The binder covered a patch of acylphosphatase where a helix lies beside the edge of a β-sheet. Valines from both elements form a hydrophobic floor, bordered by charged and polar side chains and by exposed strand backbone.

Target sequence: MARTVRVHLIIHGLVQGVWYRKHAAEEARRSGLAGYVRNLPDGSVEAEAEGEPDAVDRFVQWCGKGPPLARVQQVQVSPRPVIGQAGFAVVR

The starting binder was a 121-residue nanobody (VHH): EVQLVESGGGLVQPGGSLRLSCAASGFTFDFVPMAWYRQAPGKGRELVAGIMIFERKNYADSVKGRFTISRDNAKNTLYLQMNSLRPEDTAVYYCAADENGGYREEQFDHWGQGTLVTVSS

Modelled complex:
């Protein structure tokens, strides 16, 4: 049986106003991940990603790099229960 | 307090094998990216192998097919199996952890003291 995992991420740095959410959604969808990404009021980006372990690891690693204009300083990752979400959304 | 303690280094002949261990404490082991780095005399520290939180692995080209990184979460121990060793593998090997989860290359924030591997006749 294929294993499914879910993580919560808080991404700190110069990460808003740099197309972070758009590129994160593209990366997640390319890897077949479900979840969401949104900007937080404190300037950070929040995401959750759910899917195959290898794909989630790739997504987390991408989040540490970010799109070309981003300057990621820290990614905080925590486990979450799998919820069976479909698709990956950009949330306001 | 985070502690990383390497062991298993030693003198070995070319073509031989060693298994390095890194005992870890002071953090949630199974949710932290970890890596092995090495530093040969007169050279900079270089990545040898890394392992992500769900076991995605990466290797330096010079060690692919010869070295295997693995982790045992029940024992809080990281391993490096080194086969077909060559003289150019001679170095101090360091265990590293990225406790803050930054997931950027070369941003590991905890390091062991190192274990010496010497490959010589």
């Amino acid at each position: 049986m294929a294993r499914t995992v879910r993580v919560h991420l808080i991404i700190h740095g110069l990460v808003q106003g740099v197309w972070y959410r758009k590129h994160a959604a593209e990366e997640a969808r390319r890897s077949g991940l479900a979840g969401y990404v949104r900007n937080l009021p404190d300037g950070s980006v929040e995401a959750e990603a759910e899917g195959e372990p290898d794909a989630v690891d790739r997504f987390v690693q991408w989040c540490g790099k970010g799109p070309p204009l981003a300057r990621v300083q820290q990614v905080q990752v925590s486990p979450r229960p799998v919820i069976g979400q479909a698709g990956f959304a950009v949330v306001r | 307090e985070v502690q990383l303690v390497e062991s298993g280094g030693g003198l070995v002949q070319p073509g031989g094998s060693l298994r390095l261990s890194c005992a870890a404490s002071g953090f949630t082991f199974d949710f932290v990216p970890m890596a092995w780095y090495r530093q040969a005399p007169g050279k900079g520290r270089e990545l040898v192998a890394g392992i992500m939180i769900f076991e995605r692995k990466n290797y330096a080209d010079s060690v692919k097919g010869r070295f295997t990184i693995s982790r045992d979460n029940a024992k809080n121990t990281l391993y490096l199996q080194m086969n077909s060793l060559r003289p150019e593998d001679t170095a101090v090997y360091y265990c590293a952890a990225d406790e803050n989860g930054g997931y950027r290359e070369e941003q590991f924030d905890h390091w062991g003291q190192g274990t010496l591997v010497t490959v010589s006749s």

All structures and binding outcomes were computed predictions, not measurements. Residues are numbered sequentially along each chain rather than by an antibody scheme, and every swap was in the binder.

The first variant, Phe31Ser/Met52Arg/Asn100Phe/Tyr103Met, scored far below the starting design and was dropped. Binder Phe31 in CDR1 had rested on target Val77, Ser78 and Pro79, while Met52 in CDR2 and Tyr103 in CDR3 both lay against target Val60 and Gln61. The variant could not be placed reliably on the target. Altering so much hydrophobic contact was a plausible cause, but no single swap could be blamed.

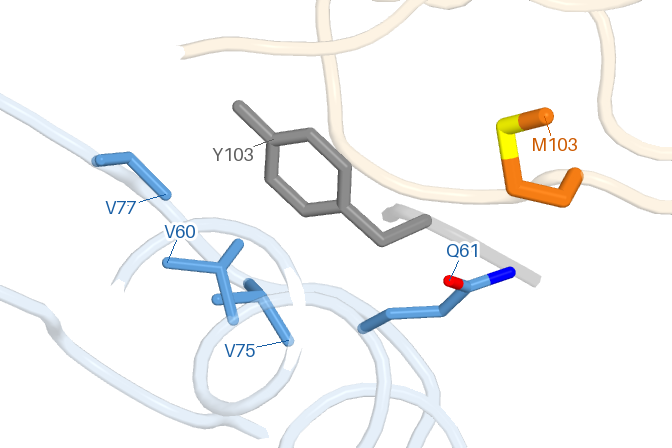
Tyr103Met laid onto the earlier pose, with the old side chain in gray, the new one in orange, and target Val60, Gln61, Val75 and Val77 in blue. Throughout, dashed lines are the polar contacts of just the one model drawn; the description keeps to bonds found in a majority of the models.

Phe54Ser alone also scored far below the start. The ring of binder Phe54 had sat between helix and sheet, against target Val5, Val7, Pro53, Val56 and Asp57. Serine is small and polar, so it probably left this greasy hollow unfilled, and no dependable pose emerged.

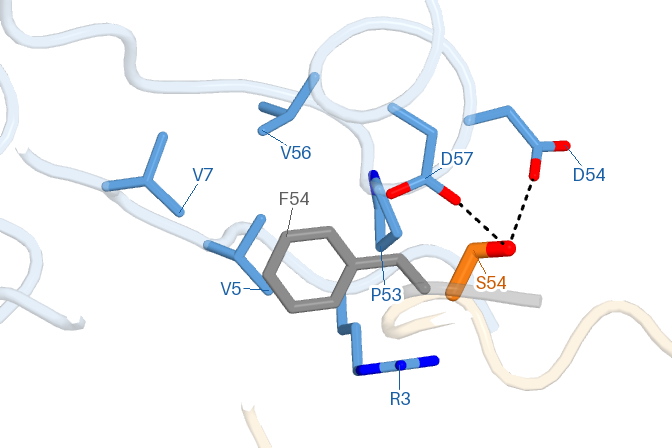
Phe54Ser beside target Val5, Val7, Pro53, Val56 and Asp57.

With Phe31Asn, the design fell far below the start. An amide replaced the ring that had covered target Val77 through Pro79, and the binder's placement became uncertain. The starting design seemed to rely on this CDR1 contact.

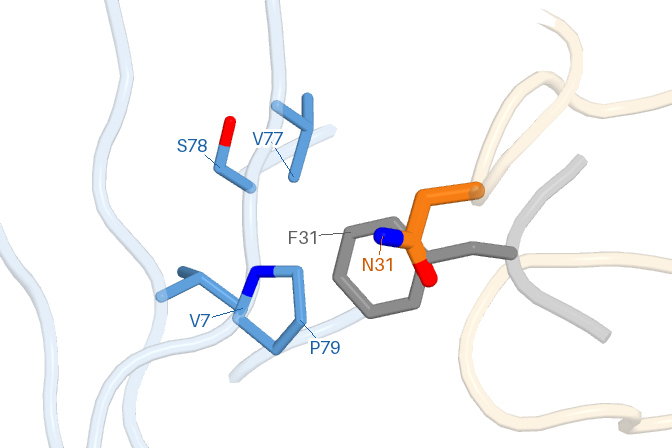
Phe31Asn near target Val7, Val77, Ser78 and Pro79.

Phe31Asn/Glu55Gly/Gly102Ile/Gln107Val scored about level with the start and was not kept. Binder Asn31 retained contact with target Pro79 only, and Gly55 preserved the backbone hydrogen bond to target Asp57. Binder Ile102 grazed the target much as the glycine had, and position 107 stayed clear. Together the other three swaps apparently offset the cost of Phe31Asn, though the contacts did not show how.

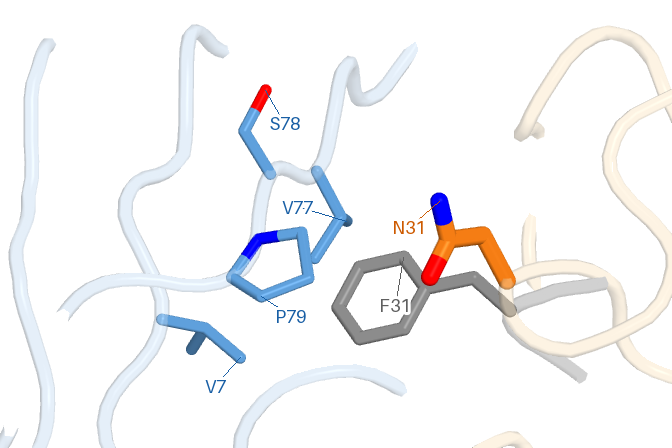
The Phe31Asn swap of this variant, with target Val7, Val77, Ser78 and Pro79.

Phe54Trp came in far below the start, with no trustworthy pose. Tryptophan is aromatic too, but its double ring may have been too bulky for the space phenylalanine occupied among target Val5, Val7 and Val56.

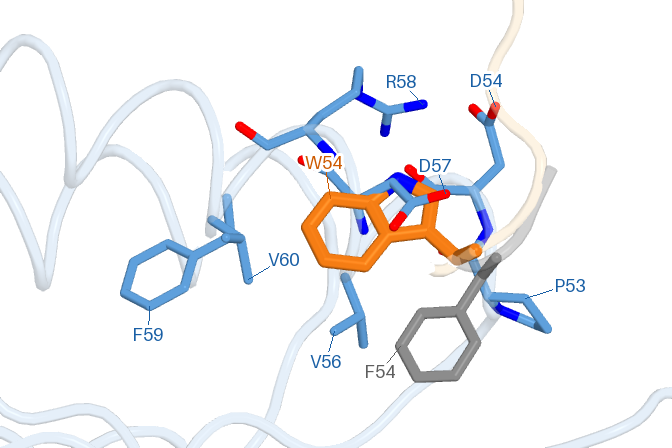
Phe54Trp laid onto the earlier pose, near target Pro53, Val56, Asp57 and Val60.

Phe31Leu/Ile53Met/Phe54Ser/Gly101Met scored far below the start, which remained the best design so far. The variant removed the rings that had met target Pro79 and the valine hollow, and its own contacts could not be established. Phe54Ser had caused a large drop by itself, so little could be learned about the other swaps.

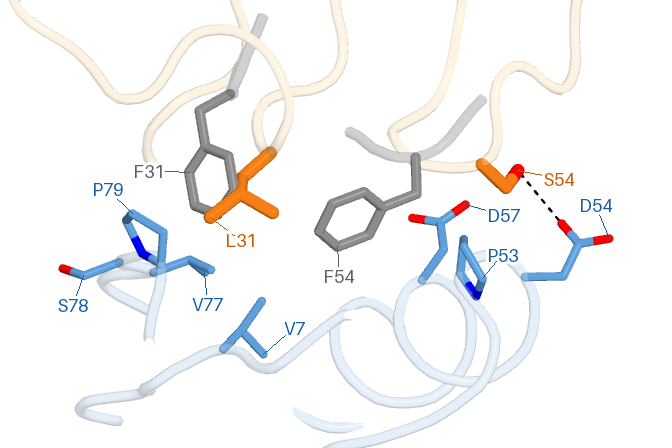
Phe54Ser and Phe31Leu, with target Val7, Pro53, Asp57, Val77 and Pro79.

Phe29Ile/Glu55Gly/Gly101Lys/Gly102Ile scored above the start and became the best design so far. The two CDR3 glycines had only brushed the target. Now binder Lys101 lay against target Val75 and Val77, and Ile102 against target Val72 and Gln73, although binder Tyr103 lost its contact with target Val60. Position 29 remained off the interface, and Gly55 kept its backbone bond to target Asp57. Lysine's long hydrocarbon stem suits a valine surface, so fuller coverage of the strand was a reasonable explanation, but no swap was tested separately.

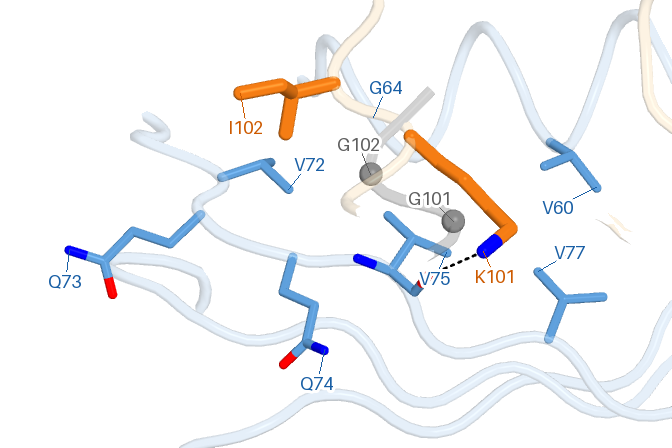
Gly101Lys and Gly102Ile along target Val72, Gln73, Gln74, Val75 and Val77.

On this new background, Lys57Thr scored about the same and was left out. Neither side chain at this CDR2 position made lasting contact with the target.

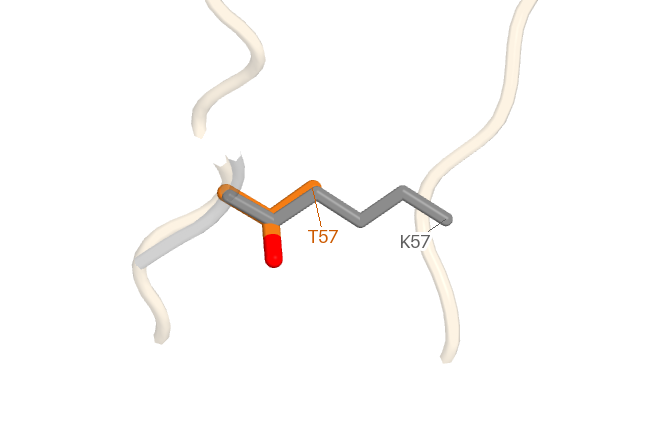
Lys57Thr, with no target residue close enough to draw.

Met52Val/Phe54Tyr/Ile102Leu/Arg104Asn landed far below the best design so far. Binder Val52 and Tyr54 touched the same target residues as their predecessors, while CDR3 changed more. Leu102 moved to target Gln74, and Asn104 lacked the arginine's hydrogen bond to the backbone of target Val72. Binder Asn100 also lost its backbone pairing with target Val75, and Lys101 its contact with target Val77. New contacts with target Ser78 and Gln61 did not compensate. A looser hold on the strand, or a tyrosine hydroxyl in the hydrophobic hollow, might have been responsible.

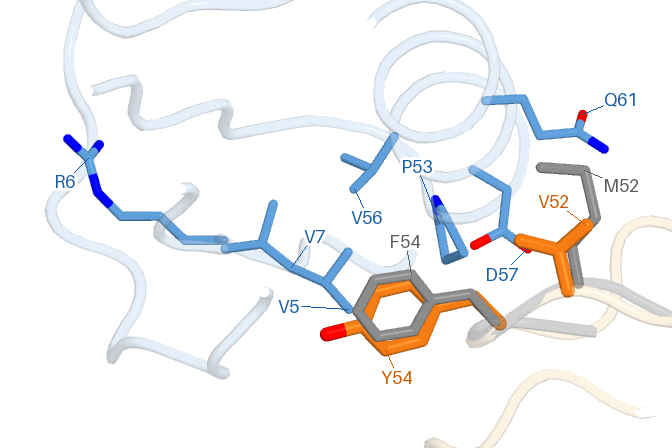
Phe54Tyr and Met52Val, with target Val5, Val7, Pro53, Val56, Asp57 and Gln61.

Phe31Asn/Glu106Gly scored above the best design so far, and both swaps were carried forward. Position 31 gave up its contact with target Pro79, and position 106 had no stable contact before or after. The pose shifted, however. Binder Lys101 formed a backbone hydrogen bond with target Val77, Met52 reached target Val60, and Arg56 hydrogen-bonded to target Gln61. In exchange, binder Asn100 released target Gln74 and Val75, and Ile53 lost its bond to target Asp57. Since Phe31Asn alone had been so costly at the start, its effect appeared to depend on context, with the remodelled CDR3 perhaps making the ring dispensable.

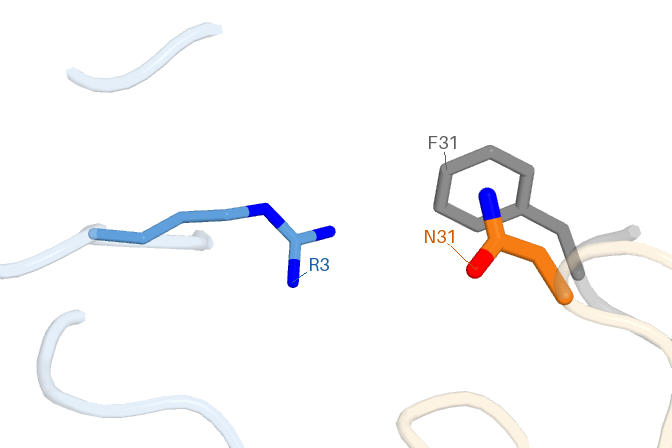
Phe31Asn, with the old binder laid onto the new pose, near target Arg3.

Gln107Val scored above that design and was retained. This CDR3 position had no persistent target contact with either side chain, so the contacts did not explain the gain. A β-branched valine may have helped set the shape of the loop.

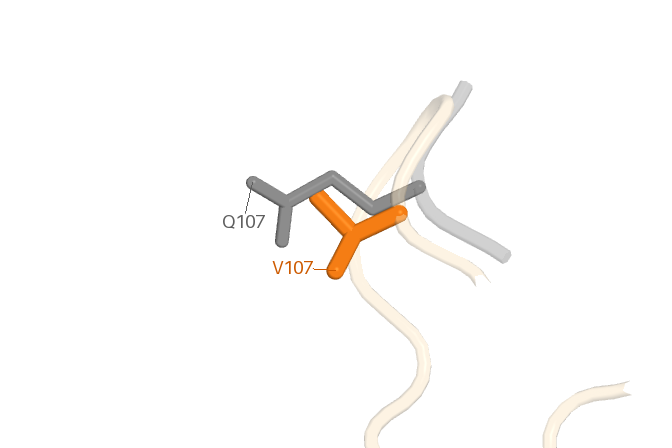
Gln107Val, with no target residue within drawing distance.

Lys57Thr, tried again, came out roughly level with the best design so far and was not adopted. Even after the pose had shifted, neither lysine nor threonine engaged the target.

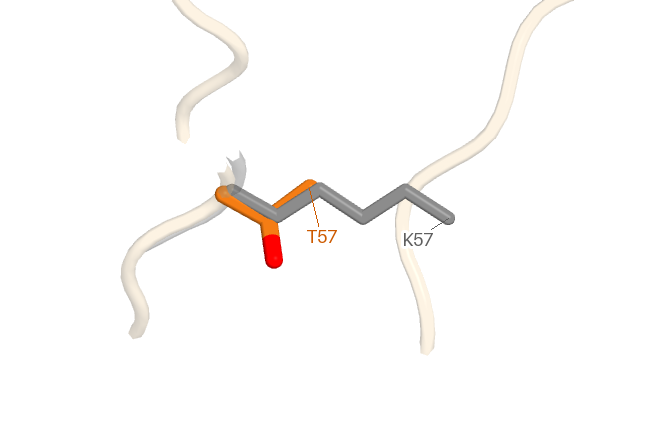
Lys57Thr, with no target residue near enough to appear.

Pro33Arg scored above the best design so far and was carried forward. Neither residue at this CDR1 position held a target contact, but the neighbouring loops adjusted. Binder Ile53 regained its backbone bond to target Asp57 and met target Val77, while Arg56 settled against target Asp54. Binder Lys101 and Tyr103 stopped packing against target Val77. The benefit was probably indirect, and could have come from either losing proline or adding arginine.

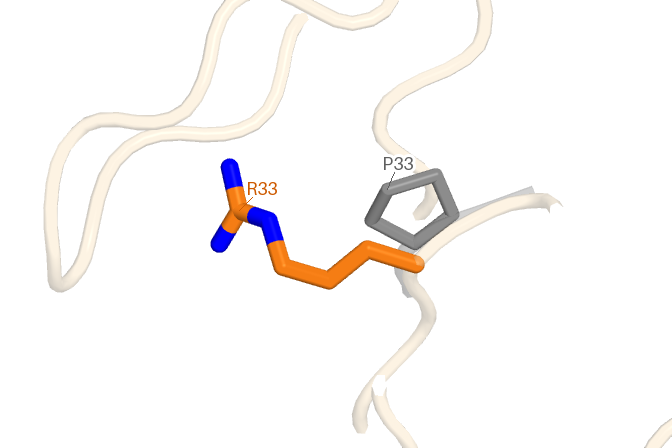
Pro33Arg, with no target residue close enough to show.

Arg56Gly/Lys101Gly scored far below the design carrying Arg33. Binder Arg56 had stretched along the target helix, forming a salt bridge with Asp54 and a hydrogen bond with Gln61 despite the like charge of target Arg58 nearby. Binder Lys101 had leaned on target Pro79. The glycines kept only the backbone bonds, to target Asp57 and Val77 respectively, and a new contact between binder Tyr103 and target Val75 did not make up the difference. Lost side-chain contacts or greater loop flexibility could account for the drop, and the two swaps were not separated.

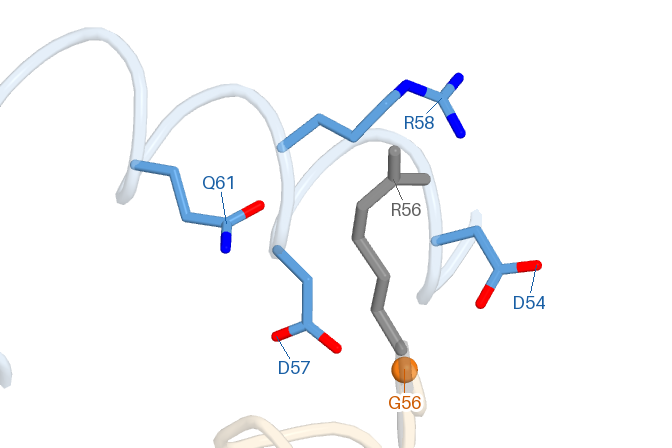
Arg56Gly beside target Asp54, Asp57, Arg58 and Gln61.

Arg104Gly put the variant far below the best design so far. Binder Arg104 had only skimmed target Gln73, and losing so light a contact hardly explained the result. Its neighbour Tyr103 also came away from target Gln61, which suggested that glycine unsettled CDR3. The earlier variant containing Arg104Asn had fallen as well, though alongside other swaps.

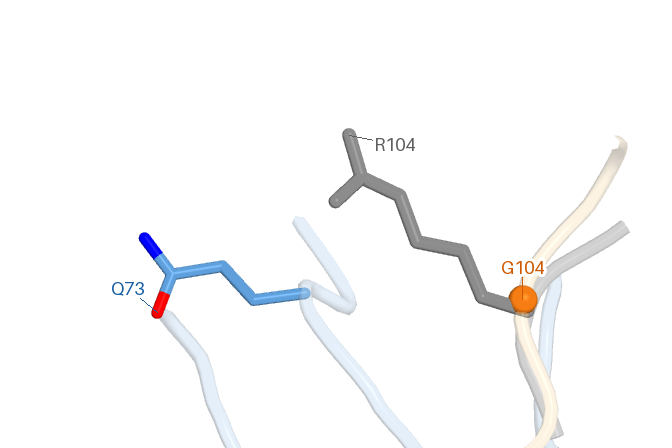
Arg104Gly near target Gln73.

Phe54Leu scored far below the best design so far. Leucine still touched Pro53, Val56 and Asp57 on the target helix, but no longer reached Val5 and Val7 on the sheet. CDR3 shifted too: Lys101 lost target Val77 and Pro79, and Ile102 lost target Gln74, while Asn100 and Tyr103 gained contacts with target Gln74 and Val75 respectively. Taken with serine and tryptophan, this implied that the hollow selected for size and shape as well as hydrophobicity.

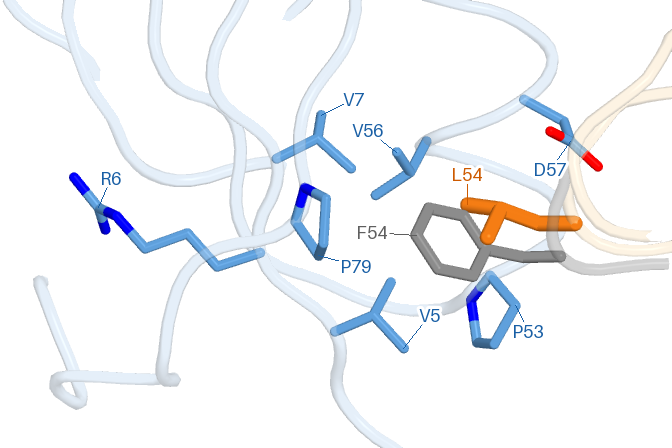
Phe54Leu among target Val5, Val7, Pro53, Val56 and Asp57.

The best design overall carried Phe29Ile/Phe31Asn/Pro33Arg/Glu55Gly/Gly101Lys/Gly102Ile/Glu106Gly/Gln107Val. It scored far above the start, and its interface was predicted with confidence.

Final sequence: EVQLVESGGGLVQPGGSLRLSCAASGFTIDNVRMAWYRQAPGKGRELVAGIMIFGRKNYADSVKGRFTISRDNAKNTLYLQMNSLRPEDTAVYYCAADENKIYREGVFDHWGQGTLVTVSS

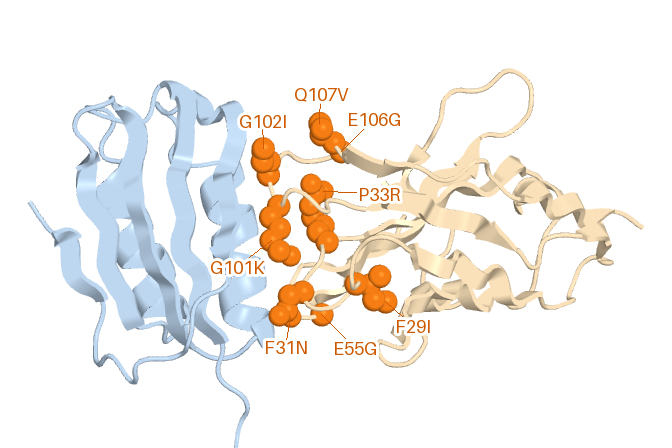
The whole final complex, with the target in pale blue, the binder in pale orange and the side chains that differ from the start as orange spheres.

The predictions favored a binder that held the target helix with CDR2 and the neighbouring strand with CDR3. The clearest preference was for phenylalanine at binder position 54, spanning the hollow from target Val5 and Val7 to Pro53 and Val56. Around it, the backbone of binder residues 53 to 56 hydrogen-bonded to target Asp57, a flexible, hydrophobic Met52 covered target Val60, and a long, positive Arg56 reached target Asp54 and Gln61. In CDR3, the favored arrangement paired the backbones of Lys101 and Tyr103 with target Val77 and Val75. It placed substantial side chains at 101 and 102 along the strand and the aromatic ring of 103 against the helix.

The predictions argued against serine, leucine or tryptophan at binder position 54, against glycine at 104, and against glycines at 56 and 101 together. Threonine at 57 made no clear difference, and Phe31 could be given up only alongside other changes. Arg33 and Val107 were favored without lasting target contacts of their own, so predicted binding also depended on residues outside the interface.